Side-chain swaps in a minibinder against FliT

The starting design is an 83-residue minibinder with two helices joined by a loop, and its target is the bacterial flagellar protein FliT. All structures and binding outcomes here come from computation, not measurement.

Target sequence: MNAPLSTALELAEQQLVALELGDTDAFLQGVAAHEAACAALVSLLETTSLDREELLVLEQLVATNRLVSTNLANAMDDVSRRLAAMTRGRSATSAYLSSAPGSISGLREA

Starting design: KKKAKKKSRRSSRRKFAWRWEDRVEKSSGGKKKKVETLEEEDEDLDDDEEEFIEALSSFFEAWEKRQRRQRKLIRLAFRQKRN

Co-folded model of the target and the binder:
Amino acid sequence: MNAPLSTALELAEQQLVALELGDTDAFLQGVAAHEAACAALVSLLETTSLDREELLVLEQLVATNRLVSTNLANAMDDVSRRLAAMTRGRSATSAYLSSAPGSISGLREA
Amino acid sequence: KKKAKKKSRRSSRRKFAWRWEDRVEKSSGGKKKKVETLEEEDEDLDDDEEEFIEALSSFFEAWEKRQRRQRKLIRLAFRQKRN
């Protein structure tokens, strides 16, 4: 088996499990390694052909990566909505006062 | 100097740690999800908002890179099948 290929799949599966468990720390800890493995795989594939069994693993990797991305996007959407609701409720009056140091900062109390 | 002005507002009540509880449907024994019940971290919205914004930025950057990388992998997978 192609070592970069099996490594990338293993890391993708670990990230999928982390997202399914809601384990943000485990997901974040694996981001760099998974990205490095996929980058190495991309470079390898530009110059190397895979046999039939390796192609099946590559397809599995693509599918697993898609699931990870979908779960991550959904988690980001959820956090974004919560953050936007918090920000909108808090900074409805002070949209300018936290960004411009000299403008309306008087509204926040000195 | 300006550092003190944010400190005086930290009392809201939002945990500074965001959690995506809706995504956790595989009840995995909860070792990681140990329910941190963070003790009352200051719910100063500004500090908590900054933590959320930083975490969200990290996720968003990772997500964009993953999308680009995934496109390359899909393209290369198709190329491998045609060879």
């Amino acid at each position: 088996m192609n070592a970069p290929l099996s490594t990338a799949l293993e890391l993708a599966e670990q990230q999928l499990v982390a997202l399914e468990l809601g384990d943000t720390d485990a997901f974040l800890q694996g981001v760099a390694a998974h990205e490095a493995a996929c980058a190495a795989l991309v470079s390898l594939l530009e110059t190397t052909s895979l046999d039939r069994e390796e192609l099946l693993v590559l397809e599995q990797l693509v599918a697993t990566n898609r699931l990870v991305s979908t779960n991550l996007a959904n988690a980001m959407d959820d956090v974004s909505r919560r953050l936007a609701a918090m920000t909108r409720g808090r900074s409805a009056t002070s949209a300018y006062l936290s960004s411009a140091p000299g403008s309306i900062s008087g509204l926040r109390e000195a | 100097k300006k550092k003190a002005k944010k400190k005086s507002r930290r009392s809201s009540r939002r945990k500074f740690a965001w959690r995506w509880e809706d995504r956790v449907e595989k009840s995995s024994g909860g070792k990681k999800k140990k329910v941190e019940t963070l003790e009352e971290e200051d719910e100063d919205l500004d500090d908590d908002e900054e933590e959320f914004i930083e975490a969200l930025s990290s996720f968003f950057e990772a997500w964009e890179k993953r999308q680009r990388r995934q496109r390359k992998l899909i393209r290369l997978a198709f190329r491998q099948k045609r060879n």

The binder's second helix lies along the target's helices and makes most of the contacts. Near its beginning, Glu49 forms a salt bridge with the target's Arg90. Further on, the binder's Phe52, Leu56, Phe59 and Trp63 cover a largely nonpolar stretch including the target's Leu72, Met76, Val79 and Leu83. Toward the end, the binder's Leu73 and Leu76 rest on the target's Val42, and Gln80 reaches a target loop.

1. With arginine in place of Gln80, the predicted result for binding is a loss relative to the running best, here the starting design. The glutamine hydrogen-bonds to the backbone of the target's Thr48 and Leu50 and lies against Ser49 and Leu55. The variant cannot be placed reliably, so its contacts are unknown. A neutral amide can both donate and accept backbone hydrogen bonds, and the longer, charged arginine may be a poor substitute.

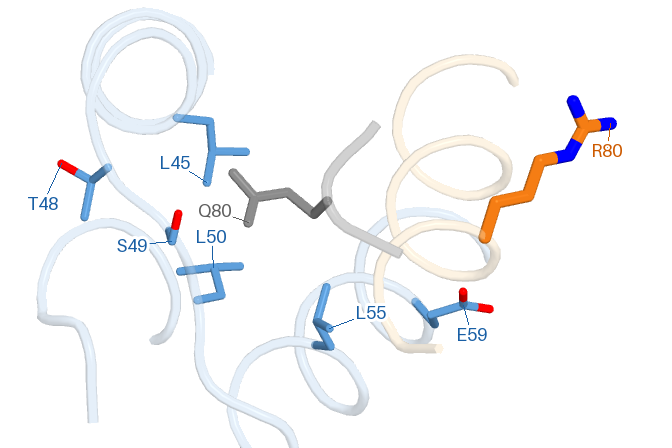
Arginine in place of Gln80 near the target's Thr48, Ser49 and Leu50, with the old side chain gray, the new one orange and target residues blue. The close-ups each come from a single predicted structure, whose polar contacts are dashed; the text follows the consensus of the predictions, so the two can differ.

2. Grafting tyrosine in place of Asp46 and serine in place of Leu76 onto the running best loosens its predicted grip. Before the swaps, the aspartate pairs with the target's Arg90 and the leucine covers the target's Val42 and Leu45. No dependable pose emerges afterward. Losing either the charge pair or the nonpolar cover could be responsible.

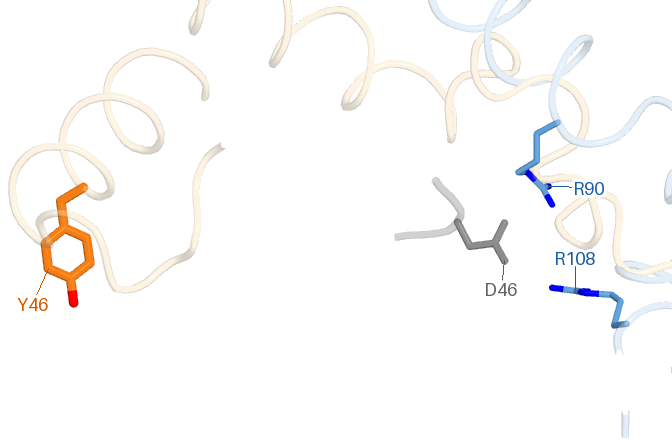
Tyrosine in place of Asp46, with the target's Arg90 and Arg108.

3. The variant with lysine in place of Glu49 is predicted to bind about equally. The salt bridge to the target's Arg90 gives way to neighboring positive charges, though the lysine still lies against the target's Leu83 and now meets Met86. The pose shifts and the binder's Asp42 pairs with Arg90 instead, which may offset the reversal. Glu49 stays.

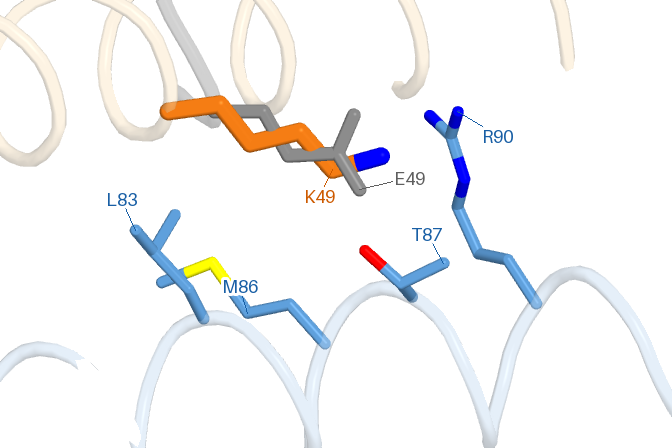
Lysine in place of Glu49, with the target's Leu83, Met86 and Arg90.

4. This step combines alanine in place of Lys32, phenylalanine in place of Leu45, leucine in place of Phe52 and arginine in place of Gln80, and computed binding shows a loss. Lys32 has no lasting contact to give up, but Leu45 rests on the target's Arg90 and Phe52 on the target's Leu83 and Met86. The variant's placement is uncertain. Arginine at position 80 is unfavorable alone and could be enough to explain this, leaving the other swaps unjudged.

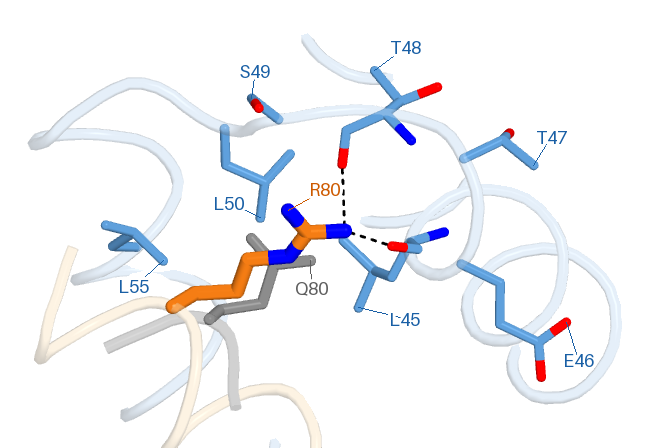
Arginine in place of Gln80, with the target's Thr48, Ser49, Leu50 and Leu55.

5. Putting leucine in place of Ala55 improves the modelled grip, and the variant becomes the running best. Alanine makes no sustained contact, whereas leucine just brushes the target's Thr24, Leu28 and Val79. The pose also moves: the binder's Arg66 gains a hydrogen bond to the target's Asn65, and the binder's Leu45 draws back from the target's Arg90. The larger side chain may fill out the edge of the nonpolar patch, but with such light contact the repositioning could matter as much.

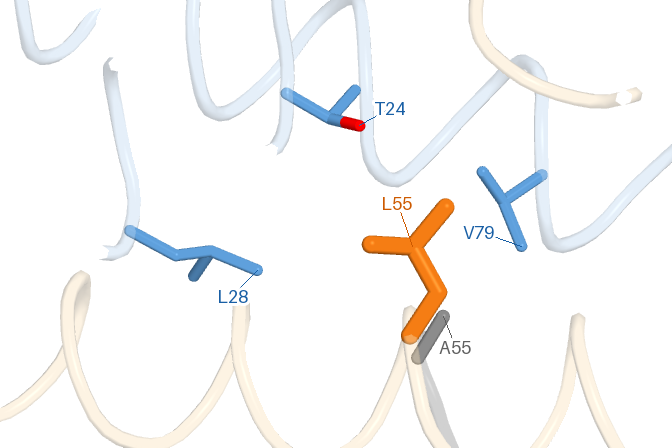
Leucine in place of Ala55, with the target's Thr24, Leu28 and Val79.

6. The variant with arginine in place of Lys33 and glutamine in place of Phe59 is expected to bind about as well as the running best. Position 33 has no regular partner either way. The phenylalanine spans the target's Thr24, Phe27, Leu28, Leu72, Ala75 and Met76, while glutamine, in a shifted pose, keeps only Leu72 and Met76. The contacts do not explain why shedding so much nonpolar packing costs so little. Neither swap is kept.

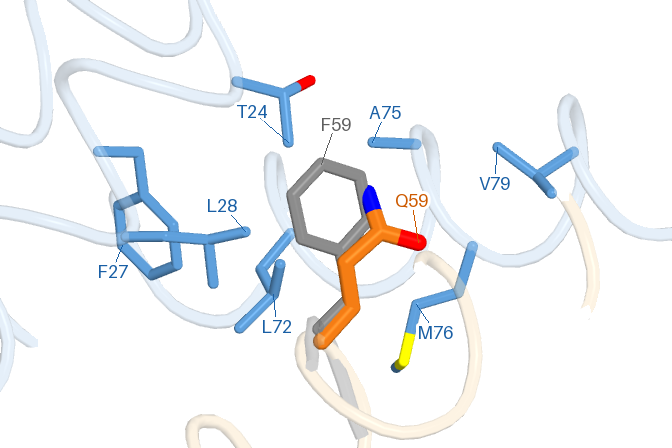
Glutamine in place of Phe59, with the target's Phe27, Leu28, Leu72 and Met76.

7. For leucine in place of Gly30 together with leucine in place of Arg82, the predicted result is a gain, and both swaps carry forward. Neither position holds a steady contact with the target before or after, although the pose shifts. Leucine favors a helix more than glycine does, so a firmer first helix is one possible cause, but the two swaps are not tested separately.

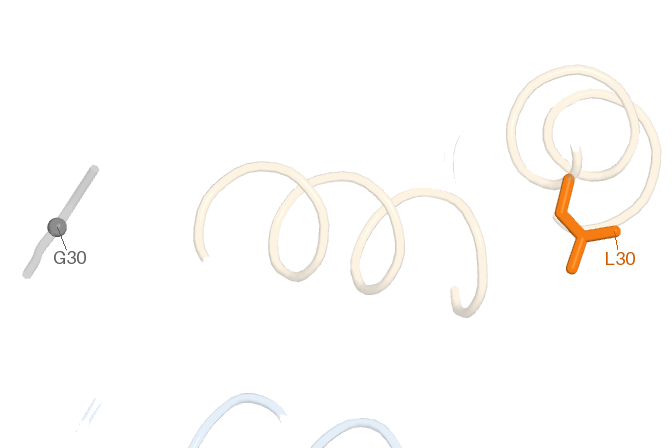
Leucine in place of Gly30, with no target residue close enough to be drawn.

8. Grafting on methionine in place of Lys31, glutamate in place of Thr37, proline in place of Asp42 and leucine in place of Arg66 greatly improves the predicted grip, and all four enter the running best. The methionine makes a new contact with the target's Met76, while positions 37 and 42 remain without steady partners. Arg66 hydrogen-bonds to the target's Gln15, His34 and Asn65 and touches Val68; leucine gives up those bonds and nestles against Asn65, Val68 and Ser69. The binder's Lys34 also gains a salt bridge to the target's Asp77, and the binder's Leu55 leaves the target's Thr24. Added nonpolar packing and one less charge to bury plausibly help, though no single swap can take the credit.

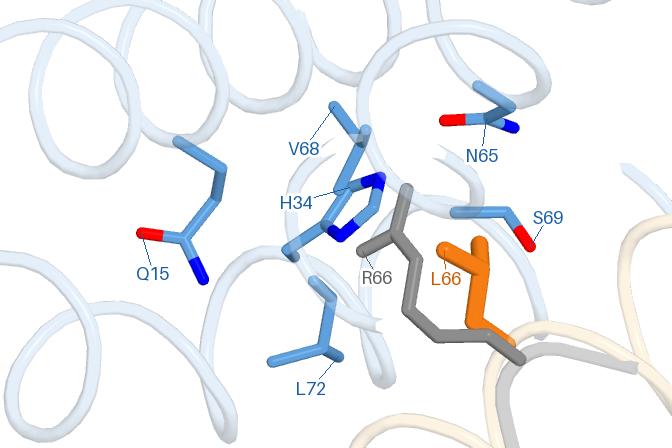
Leucine in place of Arg66, with the target's Gln15, His34, Asn65, Val68 and Ser69.

9. With glutamine in place of Glu49, the design is predicted to bind about equally. Contact with the target's Leu83 and Met86 persists, and the salt bridge to Arg90 becomes a hydrogen bond. Taken with step 3, this suggests that charge matters little here, provided a long side chain lies against Leu83. The glutamate remains.

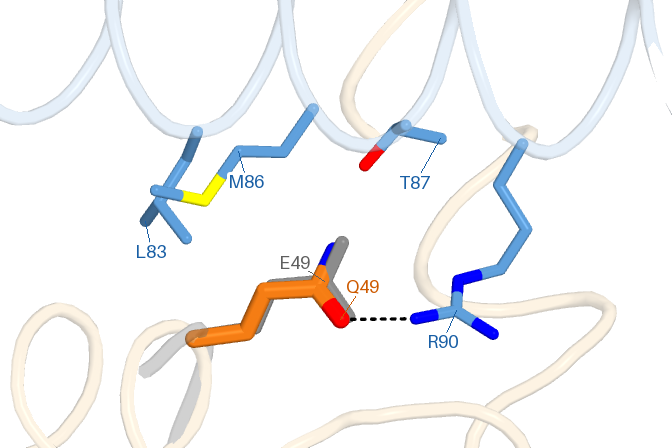
Glutamine in place of Glu49, with the target's Leu83, Met86 and Arg90.

10. Computed binding with phenylalanine in place of Leu45 is at parity with the running best, so the swap is set aside. Leucine only grazes the target's Arg90, and the ring only grazes Thr87 and Arg90, so this loop position seems too peripheral for bulk to help. The bridge from the binder's Lys34 to the target's Asp77 disappears without evident cost.

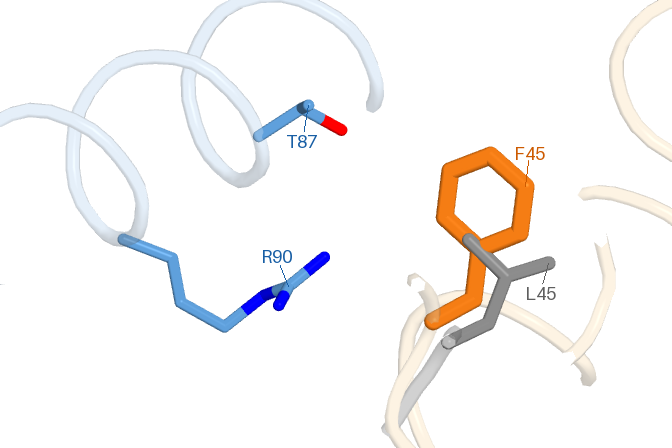
Phenylalanine in place of Leu45, with the target's Thr87 and Arg90.

11. Introducing glutamate in place of Gln70 loosens the modelled grip. Glutamine lies against the target's Val62 and Asn65, hydrogen-bonding to the Val62 backbone and to Asn65. Glutamate retains only the packing against Val62, and the binder's Lys34 bridge is again absent. A carboxylate cannot donate a hydrogen bond to a backbone carbonyl and is costly to bury, which probably explains why this nearly identical shape fares worse.

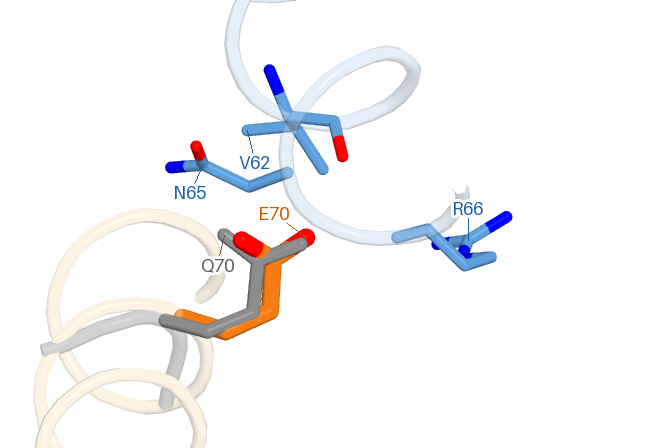
Glutamate in place of Gln70, with the target's Val62, Asn65 and Arg66.

12. The variant with tryptophan in place of Leu45, tyrosine in place of Leu56, threonine in place of Leu66 and valine in place of Leu76 is predicted to bind worse. Tryptophan merely skims the target's Thr87, and tyrosine extends contact from the target's Met76 to Val79 and Ser80. The smaller replacements pull back: threonine loses the target's Val68 and hardly reaches Asn65 and Ser69, while valine keeps the target's Leu45 but loses Val42 and Glu46. Among other rearrangements, the binder's Gln70 loses its bond to Asn65. Thinner packing at positions 66 and 76 is a reasonable suspect, though neither is isolated.

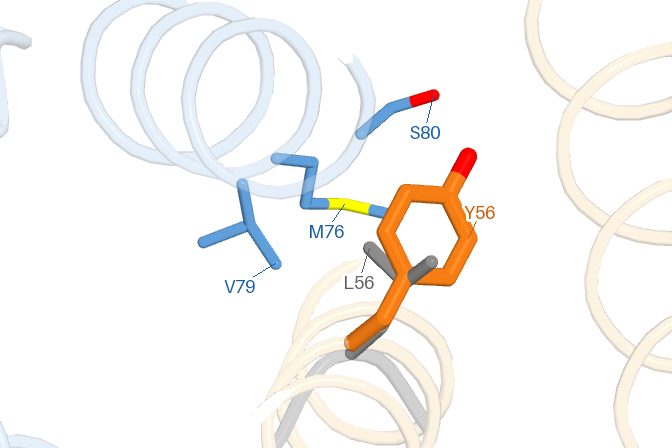
Tyrosine in place of Leu56, with the target's Met76, Val79 and Ser80.

13. With valine in place of Arg69, predicted binding is level with the running best. Arginine forms a salt bridge with the target's Glu35 and lies across Cys38 and Ala39; valine touches only Cys38. Meanwhile the binder's Leu55 and Leu73 pick up the target's Thr24 and Leu61, respectively, which may compensate. The bridge looks dispensable, but the swap brings no gain and is not adopted.

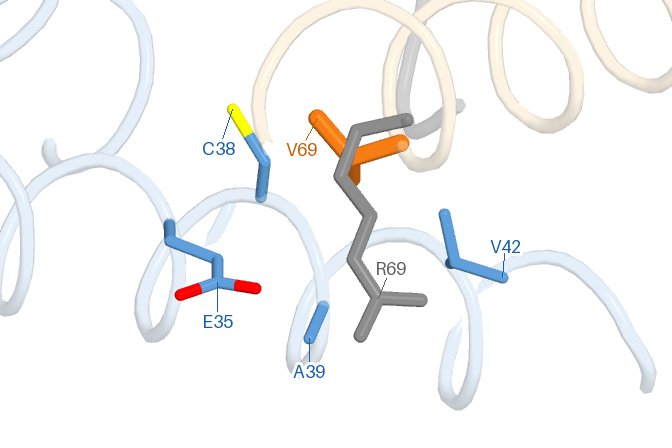
Valine in place of Arg69, with the target's Glu35, Cys38 and Ala39.

14. Grafting alanine in place of Leu38 and valine in place of Arg69 onto the running best leaves its computed grip essentially unchanged, and neither is retained. Alanine gives up the leucine's contact with the target's Leu83, and valine again reaches only the target's Cys38. The binder's Met31 and Lys34 lose their hold on the target's Met76 and Asp77, while its Lys65 takes over the pairing with the target's Glu35. These first-helix contacts appear to be secondary.

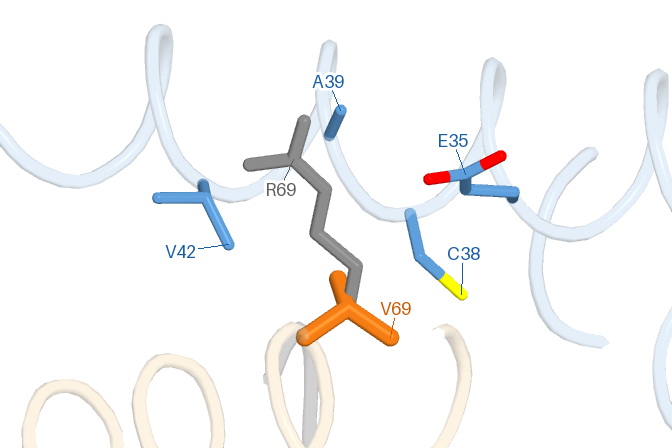
Valine in place of Arg69, with the target's Glu35, Cys38, Ala39 and Val42.

15. The variant with threonine in place of Asp46 and alanine in place of Arg79 is expected to bind about equally, and the running best stands. In this background neither original residue has a steady partner. Threonine lightly touches the target's Arg90 and alanine adds no contact, consistent with little being at stake at either position.

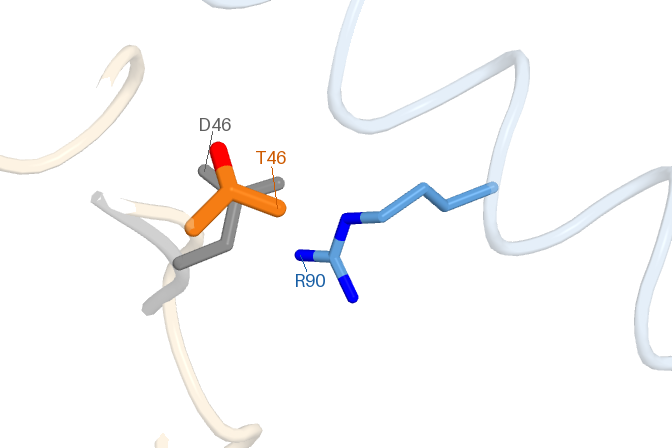
Threonine in place of Asp46, with the target's Arg90.

16. For serine in place of Lys34, tyrosine in place of Leu38, tryptophan in place of Ser58 and methionine in place of Lys72, the predicted result is parity, and none carries forward. Positions 34 and 38 let go of the target's Asp77, Ser80 and Leu83, and the binder's Met31 leaves the target's Met76. Tryptophan settles on the target's Leu28, which Ser58 scarcely reaches, and methionine covers the target's Val42 as the lysine does. Gains and losses may cancel, or each may be small.

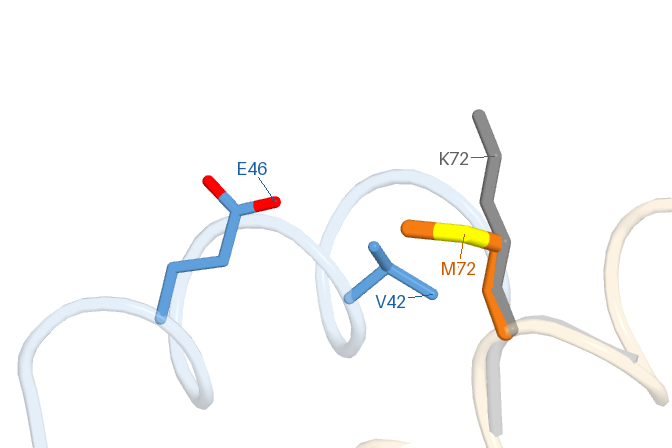
Methionine in place of Lys72, with the target's Val42 and Glu46.

17. Putting tryptophan in place of Leu73 sharply loosens the predicted grip. The leucine fits against the target's Cys38, Leu41 and Val42, and the tryptophan variant has no trustworthy pose. The likely reading is that this nonpolar site accommodates a leucine but has no room for a rigid double ring.

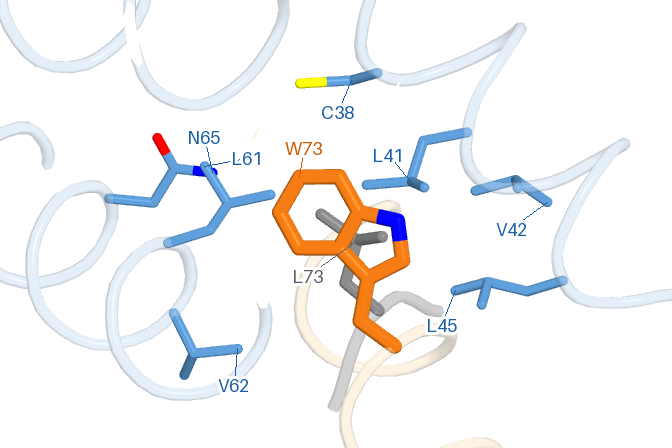
Tryptophan in place of Leu73, with the target's Cys38, Leu41, Val42 and Leu61.

18. The variant with alanine in place of Lys34 is predicted to bind about equally, and the lysine stays. Alanine keeps contact with the target's Ser80 but cannot pair with Asp77. New contacts appear elsewhere, including a hydrogen bond from the binder's Glu49 to the target's Thr87. As in steps 10 and 14 to 16, the Asp77 bridge seems expendable.

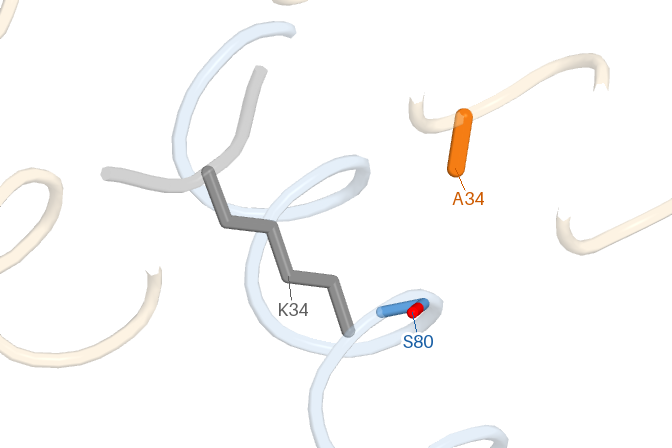
Alanine in place of Lys34, with the target's Ser80.

The overall best is the design from step 8, which has a confidently modelled interface and is predicted to bind far better than the start. It carries Leu55 from step 5, Leu30 and Leu82 from step 7, and Met31, Glu37, Pro42 and Leu66 from step 8.

Final design: KKKAKKKSRRSSRRKFAWRWEDRVEKSSGLMKKKVEELEEEPEDLDDDEEEFIELLSSFFEAWEKLQRRQRKLIRLAFRQKLN

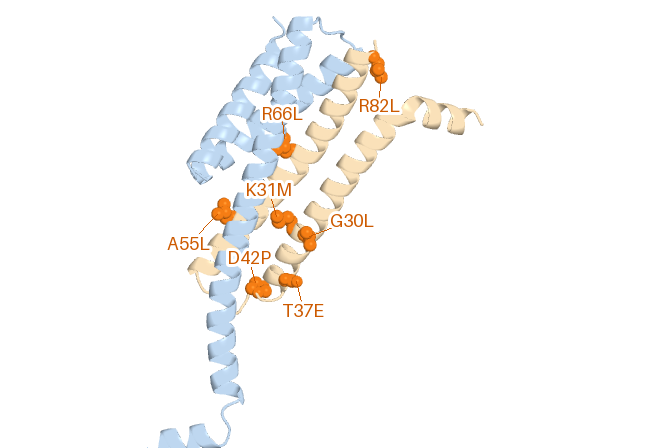
The whole final complex, with the target pale blue, the binder pale orange and side chains that differ from the start as orange spheres.

Against FliT, the predictions favor a long helix with well-fitted nonpolar side chains and neutral amides for backbone hydrogen bonds. The clearest preferences lie toward the end of the binder's second helix: leucine at 73 against the target's Cys38, Leu41 and Val42, glutamine at 70 for the target's Val62 backbone and Asn65, and glutamine at 80 for the backbone of the target's Thr48 and Leu50. Leucine at binder position 55 also helps. Leucines at 66, against the target's Val68, and at 76, against its Val42 and Leu45, are supported only by combined swaps, as are the other changes from steps 7 and 8.

The binder's Phe52, Leu56, Phe59 and Trp63 cover the target's nonpolar stretch from Leu72 to Met86, although position 59 tolerates glutamine in the one pairing tried. Salt bridges to the target's Glu35, Asp77 and Arg90 appear individually negotiable. The predictions argue against tryptophan at binder position 73, glutamate at 70, arginine at 80 and, more tentatively, smaller side chains at 66 and 76.